Scientist: The target is a lysozyme inhibitor LprI family protein from Xanthomonadales.

Target sequence: MDTAIGDTEIEECASQDLSRADSALDLTYKATLATLDKMTSDGDKGAAEAKEQLIAAQRKWDDFRKSDCDVVFYLNVEGSIRIPETMKCMANHADHRRQQLQHLFD

Starting nanobody binder, numbered sequentially along its chain: QVQLVESGGGLAQAGGSLRLSCAASGRTFKYYDMAWFRQPPGKEREFVAAGEWIGGSTYYADSVKGRFTISRDNAKNTVYLQMNSLKPEDTAVYYCAAGWSPDVRDEEWYDYWGQGTQVTVSS

Co-folded model of the target and the binder:
């Protein structure tokens, strides 16, 4: 939240930060899927199944992120910052997931 | 500014179909739970359908399950309600809402609301 000074502006900044984090994760995720596709084409025997498991894992990760950040939501449920703080939690999770995927082939 | 605007309401005959649209502007609602509520004449506003943004789970009131379908198009920042097999009891003002809701059926958690669109179903 780089420039927020009121509740509406705080939420807008949090939304933009989440959008940036999710977009960066999406790029990394798609690059990871493309790498697994190329490995399949090159004859890697496990890459097709690894791709299926990654797609499933990413969906479960999305579900986990929501539940984990629901804790932040309820901790702030009575306040005007319940949405921005929850979005910040979601963005932090997206950044961490992106880092995990970036290291998948290490 | 942030706005939700419903459209697609009108008059239908029993057994007919209508498709409601809720166009959002001023912010992407990709990261929000989106819902439809309705207020029948002389009654309290009631839950119709909701879609969670994470996981894409959808929820329906028992009275509309199997007949109505909520969907969203994040590229257009728009939420839809496809209403099939319409009944006279579906007559109401339909409202689009957005929020982050611990219980998607509870209107208390929706912070953004449209002005509503009238749906009238004749027998």
């Amino acid at each position: 939240m780089d420039t927020a000074i009121g509740d509406t502006e705080i939420e807008e900044c949090a939304s933009q930060d989440l959008s940036r984090a999710d977009s960066a994760l999406d790029l990394t995720y798609k690059a990871t899927l493309a790498t697994l596709d190329k490995m399949t084409s090159d004859g890697d025997k496990g890459a097709a199944e690894a791709k299926e498991q990654l797609i499933a894992a990413q969906r479960k990760w999305d579900d986990f992120r929501k539940s984990d950040c629901d804790v932040v939501f309820y901790l702030n449920v009575e306040g005007s910052i319940r949405i921005p703080e929850t979005m910040k939690c979601m963005a932090n999770h997206a950044d961490h997931r992106r880092q995990q995927l970036q290291h998948l082939f290490d | 500014q942030v706005q939700l605007v419903e459209s697609g309401g009108g008059l239908a005959q029993a057994g007919g179909s209508l498709r409601l649209s809720c166009a959002a502007s001023g912010r992407t609602f990709k990261y929000y739970d989106m819902a439809w509520f309705r207020q029948p004449p002389g009654k309290e506003r009631e839950f119709v359908a909701a879609g969670e943004w994470i996981g894409g789970s959808t929820y329906y009131a028992d009275s509309v399950k199997g007949r109505f379908t909520i969907s969203r198009d994040n590229a257009k920042n728009t939420v839809y309600l496809q209403m099939n097999s319409l009944k006279p009891e579906d007559t109401a003002v339909y409202y689009c809402a957005a929020g982050w809701s611990p219980d998607v059926r509870d209107e208390e958690w929706y912070d953004y609301w449209g002005q509503g669109t009238q749906v009238t179903v004749s027998s």

Colleague: The structures and binding effects are all computed rather than measured, so they may be mistaken.

Scientist: The first step is Y112R. Binder Tyr112 hydrogen-bonds to target Glu11. With arginine there, would the binder be predicted to hold on more firmly?

Colleague: No, less firmly, so the starting design stays. No reliable bound pose emerges. Arginine could in principle pair with glutamate, but opposite charge apparently cannot replace tyrosine's ring and hydroxyl.

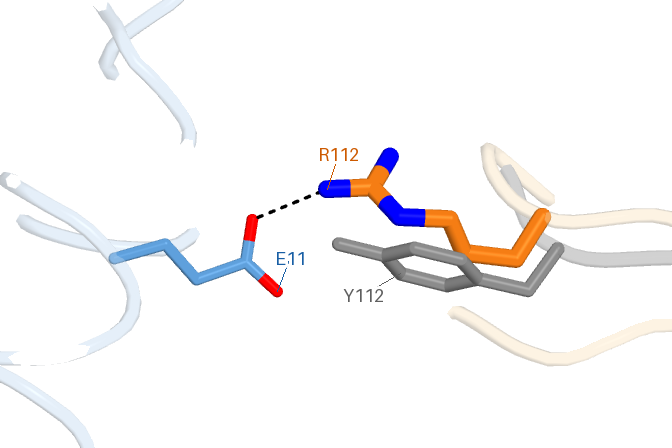
Y112R beside target Glu11, with the old side chain gray, the new one orange and target residues blue. Throughout, dashed lines are the polar contacts of just the one model drawn; the text counts only contacts that most of the models share.

Scientist: Binder Tyr32 also hydrogen-bonds to target Glu11, and rests against target Met87. True or false: replacing both tyrosines, with Y32E and Y112K, strengthens predicted binding.

Colleague: False; predicted binding gets weaker, and neither is kept. The binder's placement becomes uncertain. Losing both tyrosine bonds to Glu11 may be responsible, but the mutations cannot be judged separately.

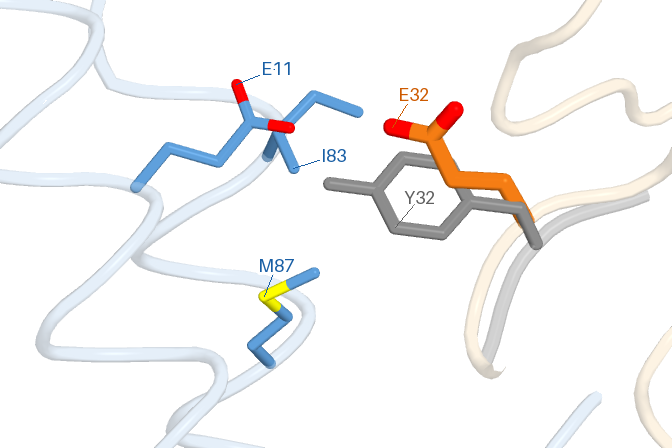
Y32E with target Glu11, Ile83 and Met87.

Scientist: Is Y112E, exchanging that Glu11-bonded tyrosine for an acid, likely to harm binding?

Colleague: Yes, it is predicted to be harmful, so Tyr112 stays. Again there is no dependable pose. Repulsion from target Glu11 is plausible, but arginine also loses here, suggesting that the tyrosine itself matters.

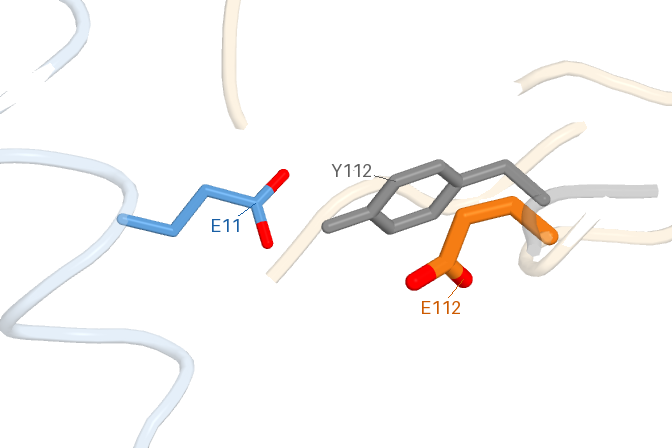
Y112E beside target Glu11.

Scientist: Binder Trp109, in CDR3, lies against target Phe73, Val77 and Arg82. I'd welcome your opinion on whether W109E pushes predicted affinity up or down.

Colleague: Up, making this the best design so far. Glu109 still touches target Phe73 and now contacts and hydrogen-bonds to target Tyr74. Binder Tyr31 gains a hydrogen bond to target Ser19, and binder Trp100 one to target Asp70, which binder Pro102 now touches too. Binder Ile54 loses target Met90. Removing the bulky ring may let the binder settle differently.

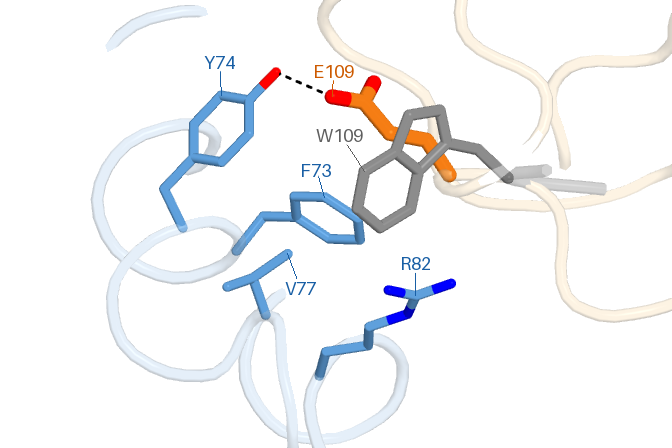
W109E with target Phe73, Tyr74, Val77 and Arg82.

Scientist: The next step pairs E109W with D111R. Binder Glu109 has those contacts with Phe73 and Tyr74, while binder Asp111 forms a salt bridge with target Arg82 and touches target Ile83. Would the modelled grip be firmer?

Colleague: No, far less firm, and both are dropped. No trustworthy pose remains. The pair undoes the previous gain and probably sets a positive charge against Arg82, though each mutation's share is unclear.

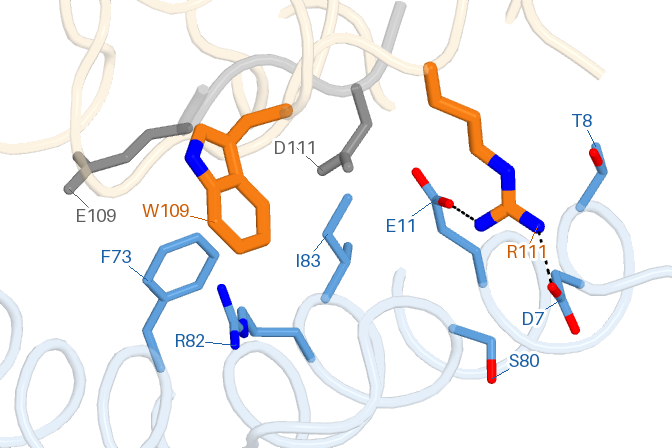
D111R and E109W with target residues including Glu11, Phe73, Arg82 and Ile83.

Scientist: Binder Pro102 nestles against target Asp70, Phe73 and Tyr74. True or false: P102S strengthens computed binding.

Colleague: False; computed binding weakens, so proline stays. The variant cannot be placed with confidence. Proline probably both stiffens CDR3 and offers a nonpolar surface to the aromatic rings, which serine would do poorly.

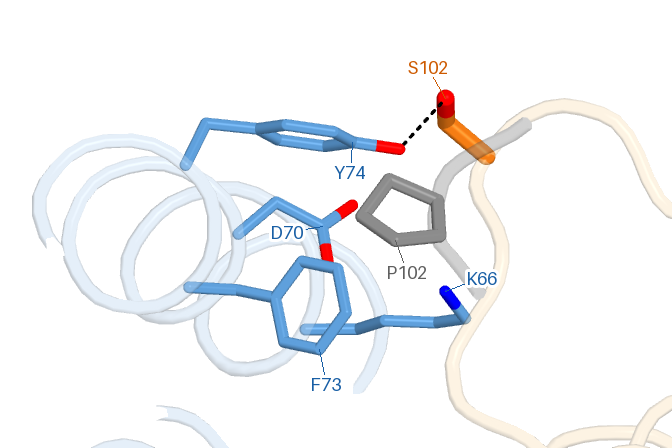
P102S with target Lys66, Asp70, Phe73 and Tyr74.

Scientist: In CDR2, binder Ile54 touches target Asp62 and Lys66. Is I54F likely to be harmful?

Colleague: No, the predicted benefit is large, and it joins W109E in the best design so far. Phe54 keeps both contacts and reaches target Asp63. Binder Trp53 now meets target Lys66, binder Trp100 meets target Ile83, and binder Tyr31 switches its hydrogen bond from target Ser19 to Asp22. A longer side chain may cover this helix better than branched isoleucine.

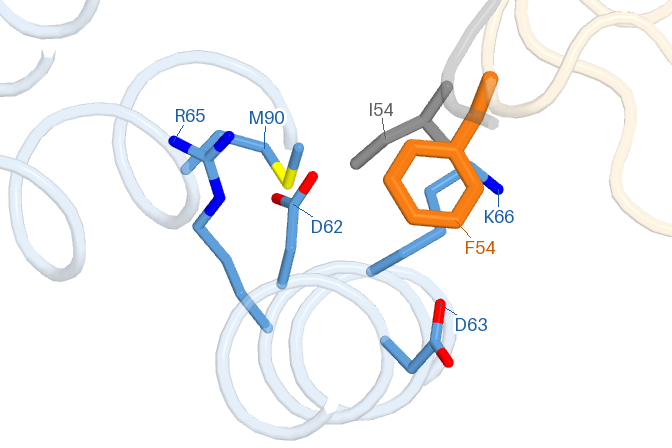
I54F with target Asp62, Asp63, Arg65, Lys66 and Met90.

Scientist: Now come E52S, F54S and P102L. Binder Glu52 has no steady target contact, Phe54 touches target Asp62, Asp63 and Lys66, and Pro102 touches target Asp70, Phe73 and Tyr74. Does predicted affinity go up or down?

Colleague: Far down, so none is carried forward. The binding arrangement is unresolved. Shrinking Phe54 and replacing the rigid proline could disturb separate patches, but no single mutation can be blamed.

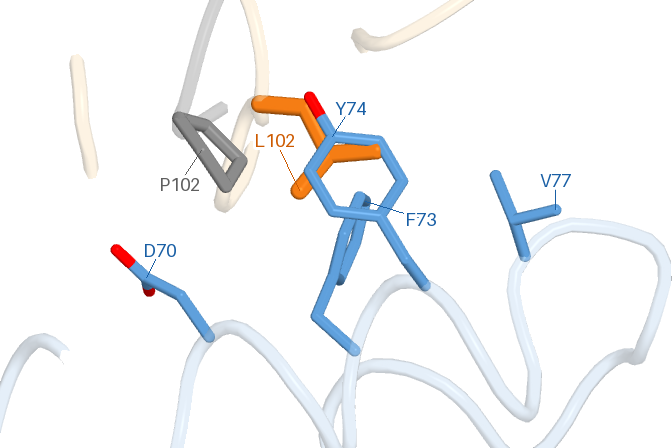
P102L, with the variant laid onto the earlier design's pose, near target Asp70, Phe73, Tyr74 and Val77.

Scientist: Binder Tyr32 now touches target Ile83 and Met87 while hydrogen-bonding to Glu11. With Y32W, would the binder be expected to hold more firmly?

Colleague: No, less firmly, and tyrosine stays. Trp32 only grazes Glu11, without the hydrogen bond or the nonpolar contacts. An aromatic ring alone seems insufficient; tyrosine's size and hydroxyl probably suit this spot.

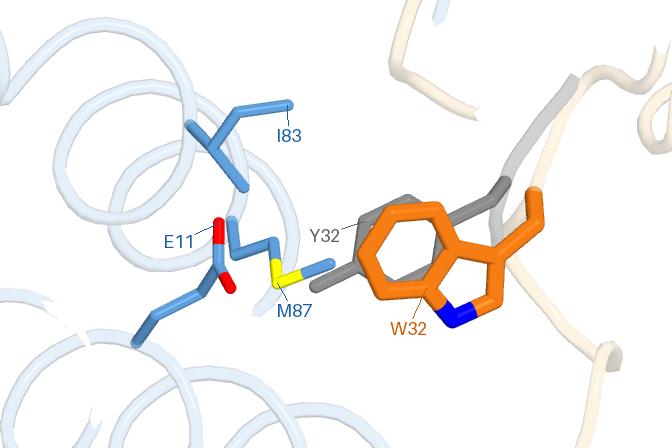
Y32W with target Glu11, Ile83 and Met87.

Scientist: Binder Gly55 makes no lasting target contact, and binder Glu108 hydrogen-bonds through its backbone to target Arg82. True or false: G55D with E108R strengthens predicted binding.

Colleague: True, predicted binding improves, and both enter the best design so far. Asp55 still has no lasting contact, and Arg108 keeps the same backbone bond. The contacts do not explain this gain.

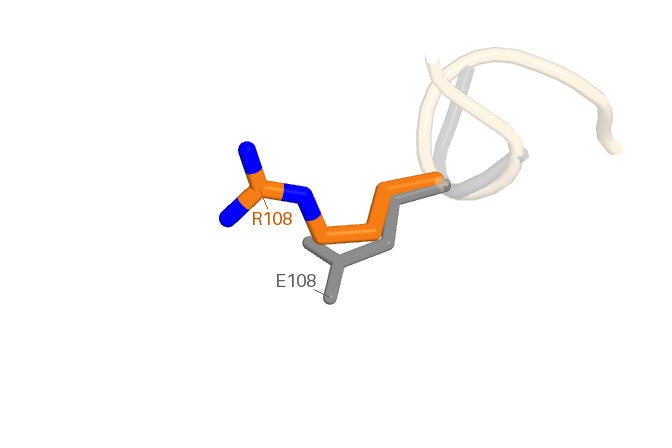
E108R, with no target residue close enough to be drawn.

Scientist: Binder Lys30 has no consistent target partner, while binder Asp111 pairs with target Arg82 and touches Ile83. Is K30R with D111R likely to be harmful?

Colleague: Yes, very harmful in the prediction, and both are discarded. No credible pose appears. Both steps containing D111R fare badly, which points toward the lost salt bridge, although neither tests that mutation alone.

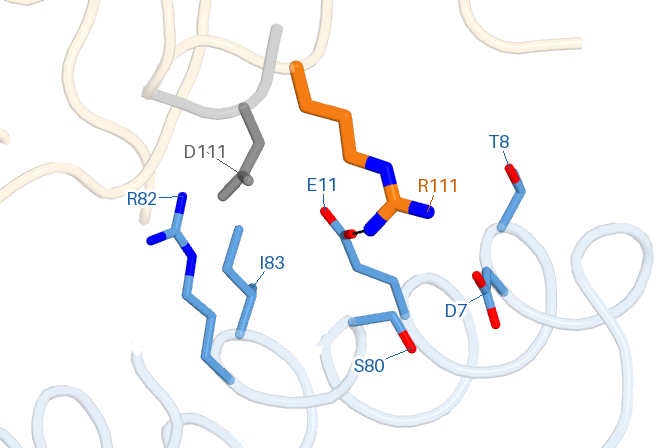
D111R with target Asp7, Thr8, Glu11, Ser80, Arg82 and Ile83.

Scientist: Consider Y32L, W100A and D103V together. Binder Tyr32 engages target Glu11, Ile83 and Met87. Binder Trp100 lies against target Lys66, Phe73, Thr86 and Met90 and hydrogen-bonds to Asp70, while binder Asp103 just brushes target Tyr74. Which way does computed affinity move?

Colleague: Sharply down, so the best design so far stands. The pose is too uncertain to read. Alanine would presumably leave a cavity, and leucine cannot supply tyrosine's hydrogen bond, but the three effects are entangled.

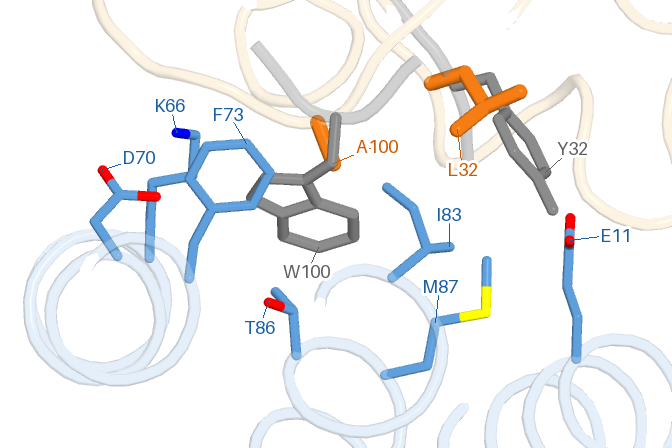
W100A and Y32L with target residues including Glu11, Asp70, Phe73 and Met87.

Scientist: This step combines S101A, R105E and E109L. Binder Ser101 and Arg105 lack steady target contacts, while Glu109 touches target Phe73 and Tyr74, hydrogen-bonding to the latter. Would the modelled hold be firmer?

Colleague: Yes, firmer, and all three are carried forward. Ala101 and Glu105 also lack steady contacts, Leu109 touches only target Phe73, and binder Asp111 loses target Ile83. Leucine may be easier to bury against a ring than glutamate, but the contacts do not clearly explain the gain or single out a mutation.

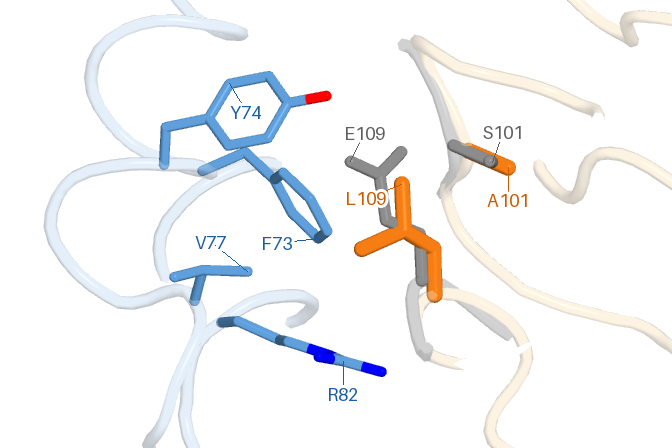
E109L and S101A with target Phe73, Tyr74, Val77 and Arg82.

Scientist: Binder Phe54 currently rests on target Asp62 and Lys66. True or false: F54H strengthens predicted binding.

Colleague: False; predicted binding is essentially unchanged, so Phe54 stays. His54 keeps both contacts and hydrogen-bonds to the side chain and backbone of Asp62. Those bonds may only repay the cost of taking polar groups out of water.

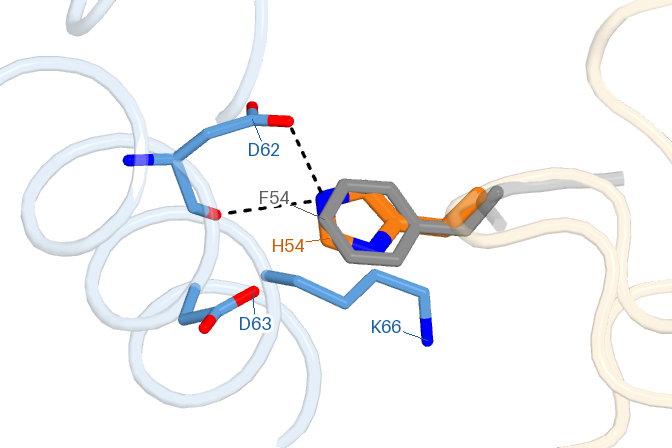
F54H with target Asp62, Asp63 and Lys66.

Scientist: Is F54K, replacing that same ring against target Asp62 and Lys66, likely to be harmful?

Colleague: No, it is predicted to be neutral, and Phe54 again stays. Lys54 forms salt bridges with target Asp62 and Asp63 and still touches Lys66, while binder Trp100 loses target Met87. Surface salt bridges often add little. Phenylalanine, histidine and lysine perform alike, so reach may matter more than chemistry here.

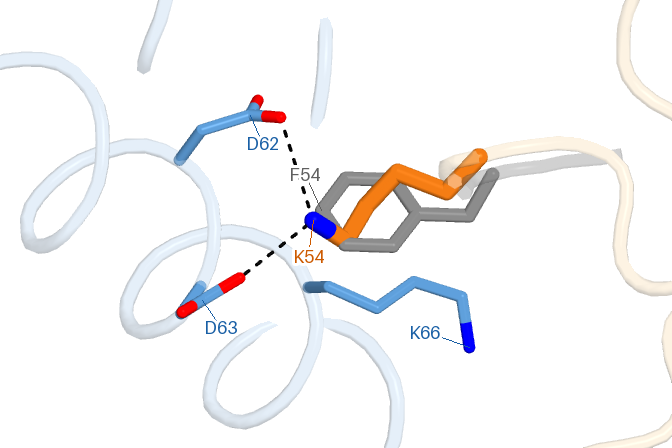
F54K with target Asp62, Asp63 and Lys66.

Scientist: Binder Tyr32 bonds to target Glu11 and touches Ile83 and Met87, while binder Phe54 meets target Asp62 and Lys66. In your opinion, does Y32K with F54Y push predicted affinity up or down?

Colleague: Down by a lot, and neither is kept. The binder has no well-defined placement. Every variant replacing Tyr32 loses, which makes Y32K the likelier cause, though F54Y is never tested alone.

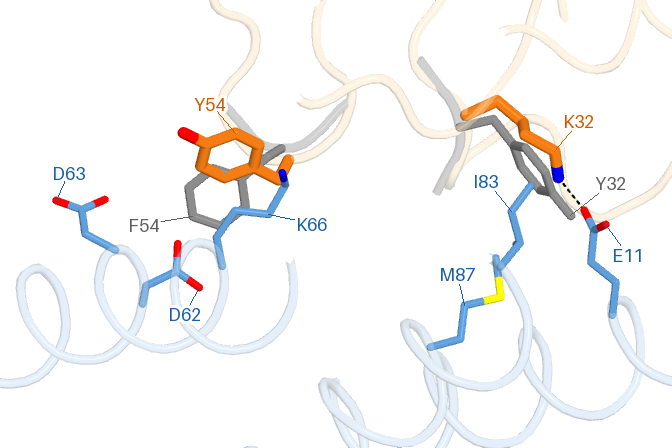
F54Y and Y32K with target Glu11, Asp62, Asp63, Lys66, Ile83 and Met87.

Scientist: Which design is best overall?

Colleague: The one carrying I54F, G55D, S101A, R105E, E108R and W109L, the last reached by way of glutamate. Its interface is confidently modelled, and it is predicted to bind far better than the start.

Its sequence is: QVQLVESGGGLAQAGGSLRLSCAASGRTFKYYDMAWFRQPPGKEREFVAAGEWFDGSTYYADSVKGRFTISRDNAKNTVYLQMNSLKPEDTAVYYCAAGWAPDVEDERLYDYWGQGTQVTVSS

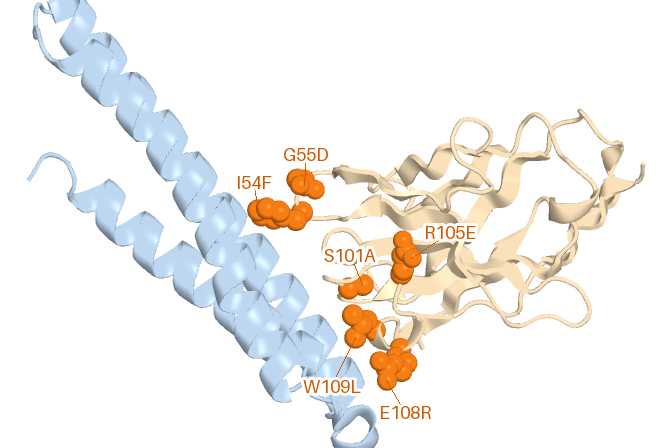
The whole final complex, with the target pale blue, the binder pale orange and side chains that differ from the start as orange spheres.

Scientist: What does this target want from a binder?

Colleague: The predictions favor a nonpolar center with polar anchors around it. Binder Trp100 spans target Lys66, Phe73, Ile83, Thr86, Met87 and Met90 and bonds to Asp70, while binder Pro102 fits against target Phe73 and Tyr74. Binder Tyr32 and Tyr112 hydrogen-bond to target Glu11, and binder Asp111 pairs with target Arg82.

Other contacts are modelled but untested on their own: binder Arg27 with target Glu11 and Glu12, binder Lys30 and Tyr31 with target Ser19 and Asp22 respectively, and binder Trp53 with target Lys66 and Met90.

The clearest room for change is at binder position 54, where phenylalanine beats isoleucine and histidine or lysine does about as well as phenylalanine, and at 109, which seems to prefer something smaller than tryptophan. The predictions argue against charging Tyr112, enlarging Tyr32 or exchanging Pro102 for serine. Less directly, from combined mutations, they also discourage shrinking Trp100 or Phe54 and reversing the charge of Asp111.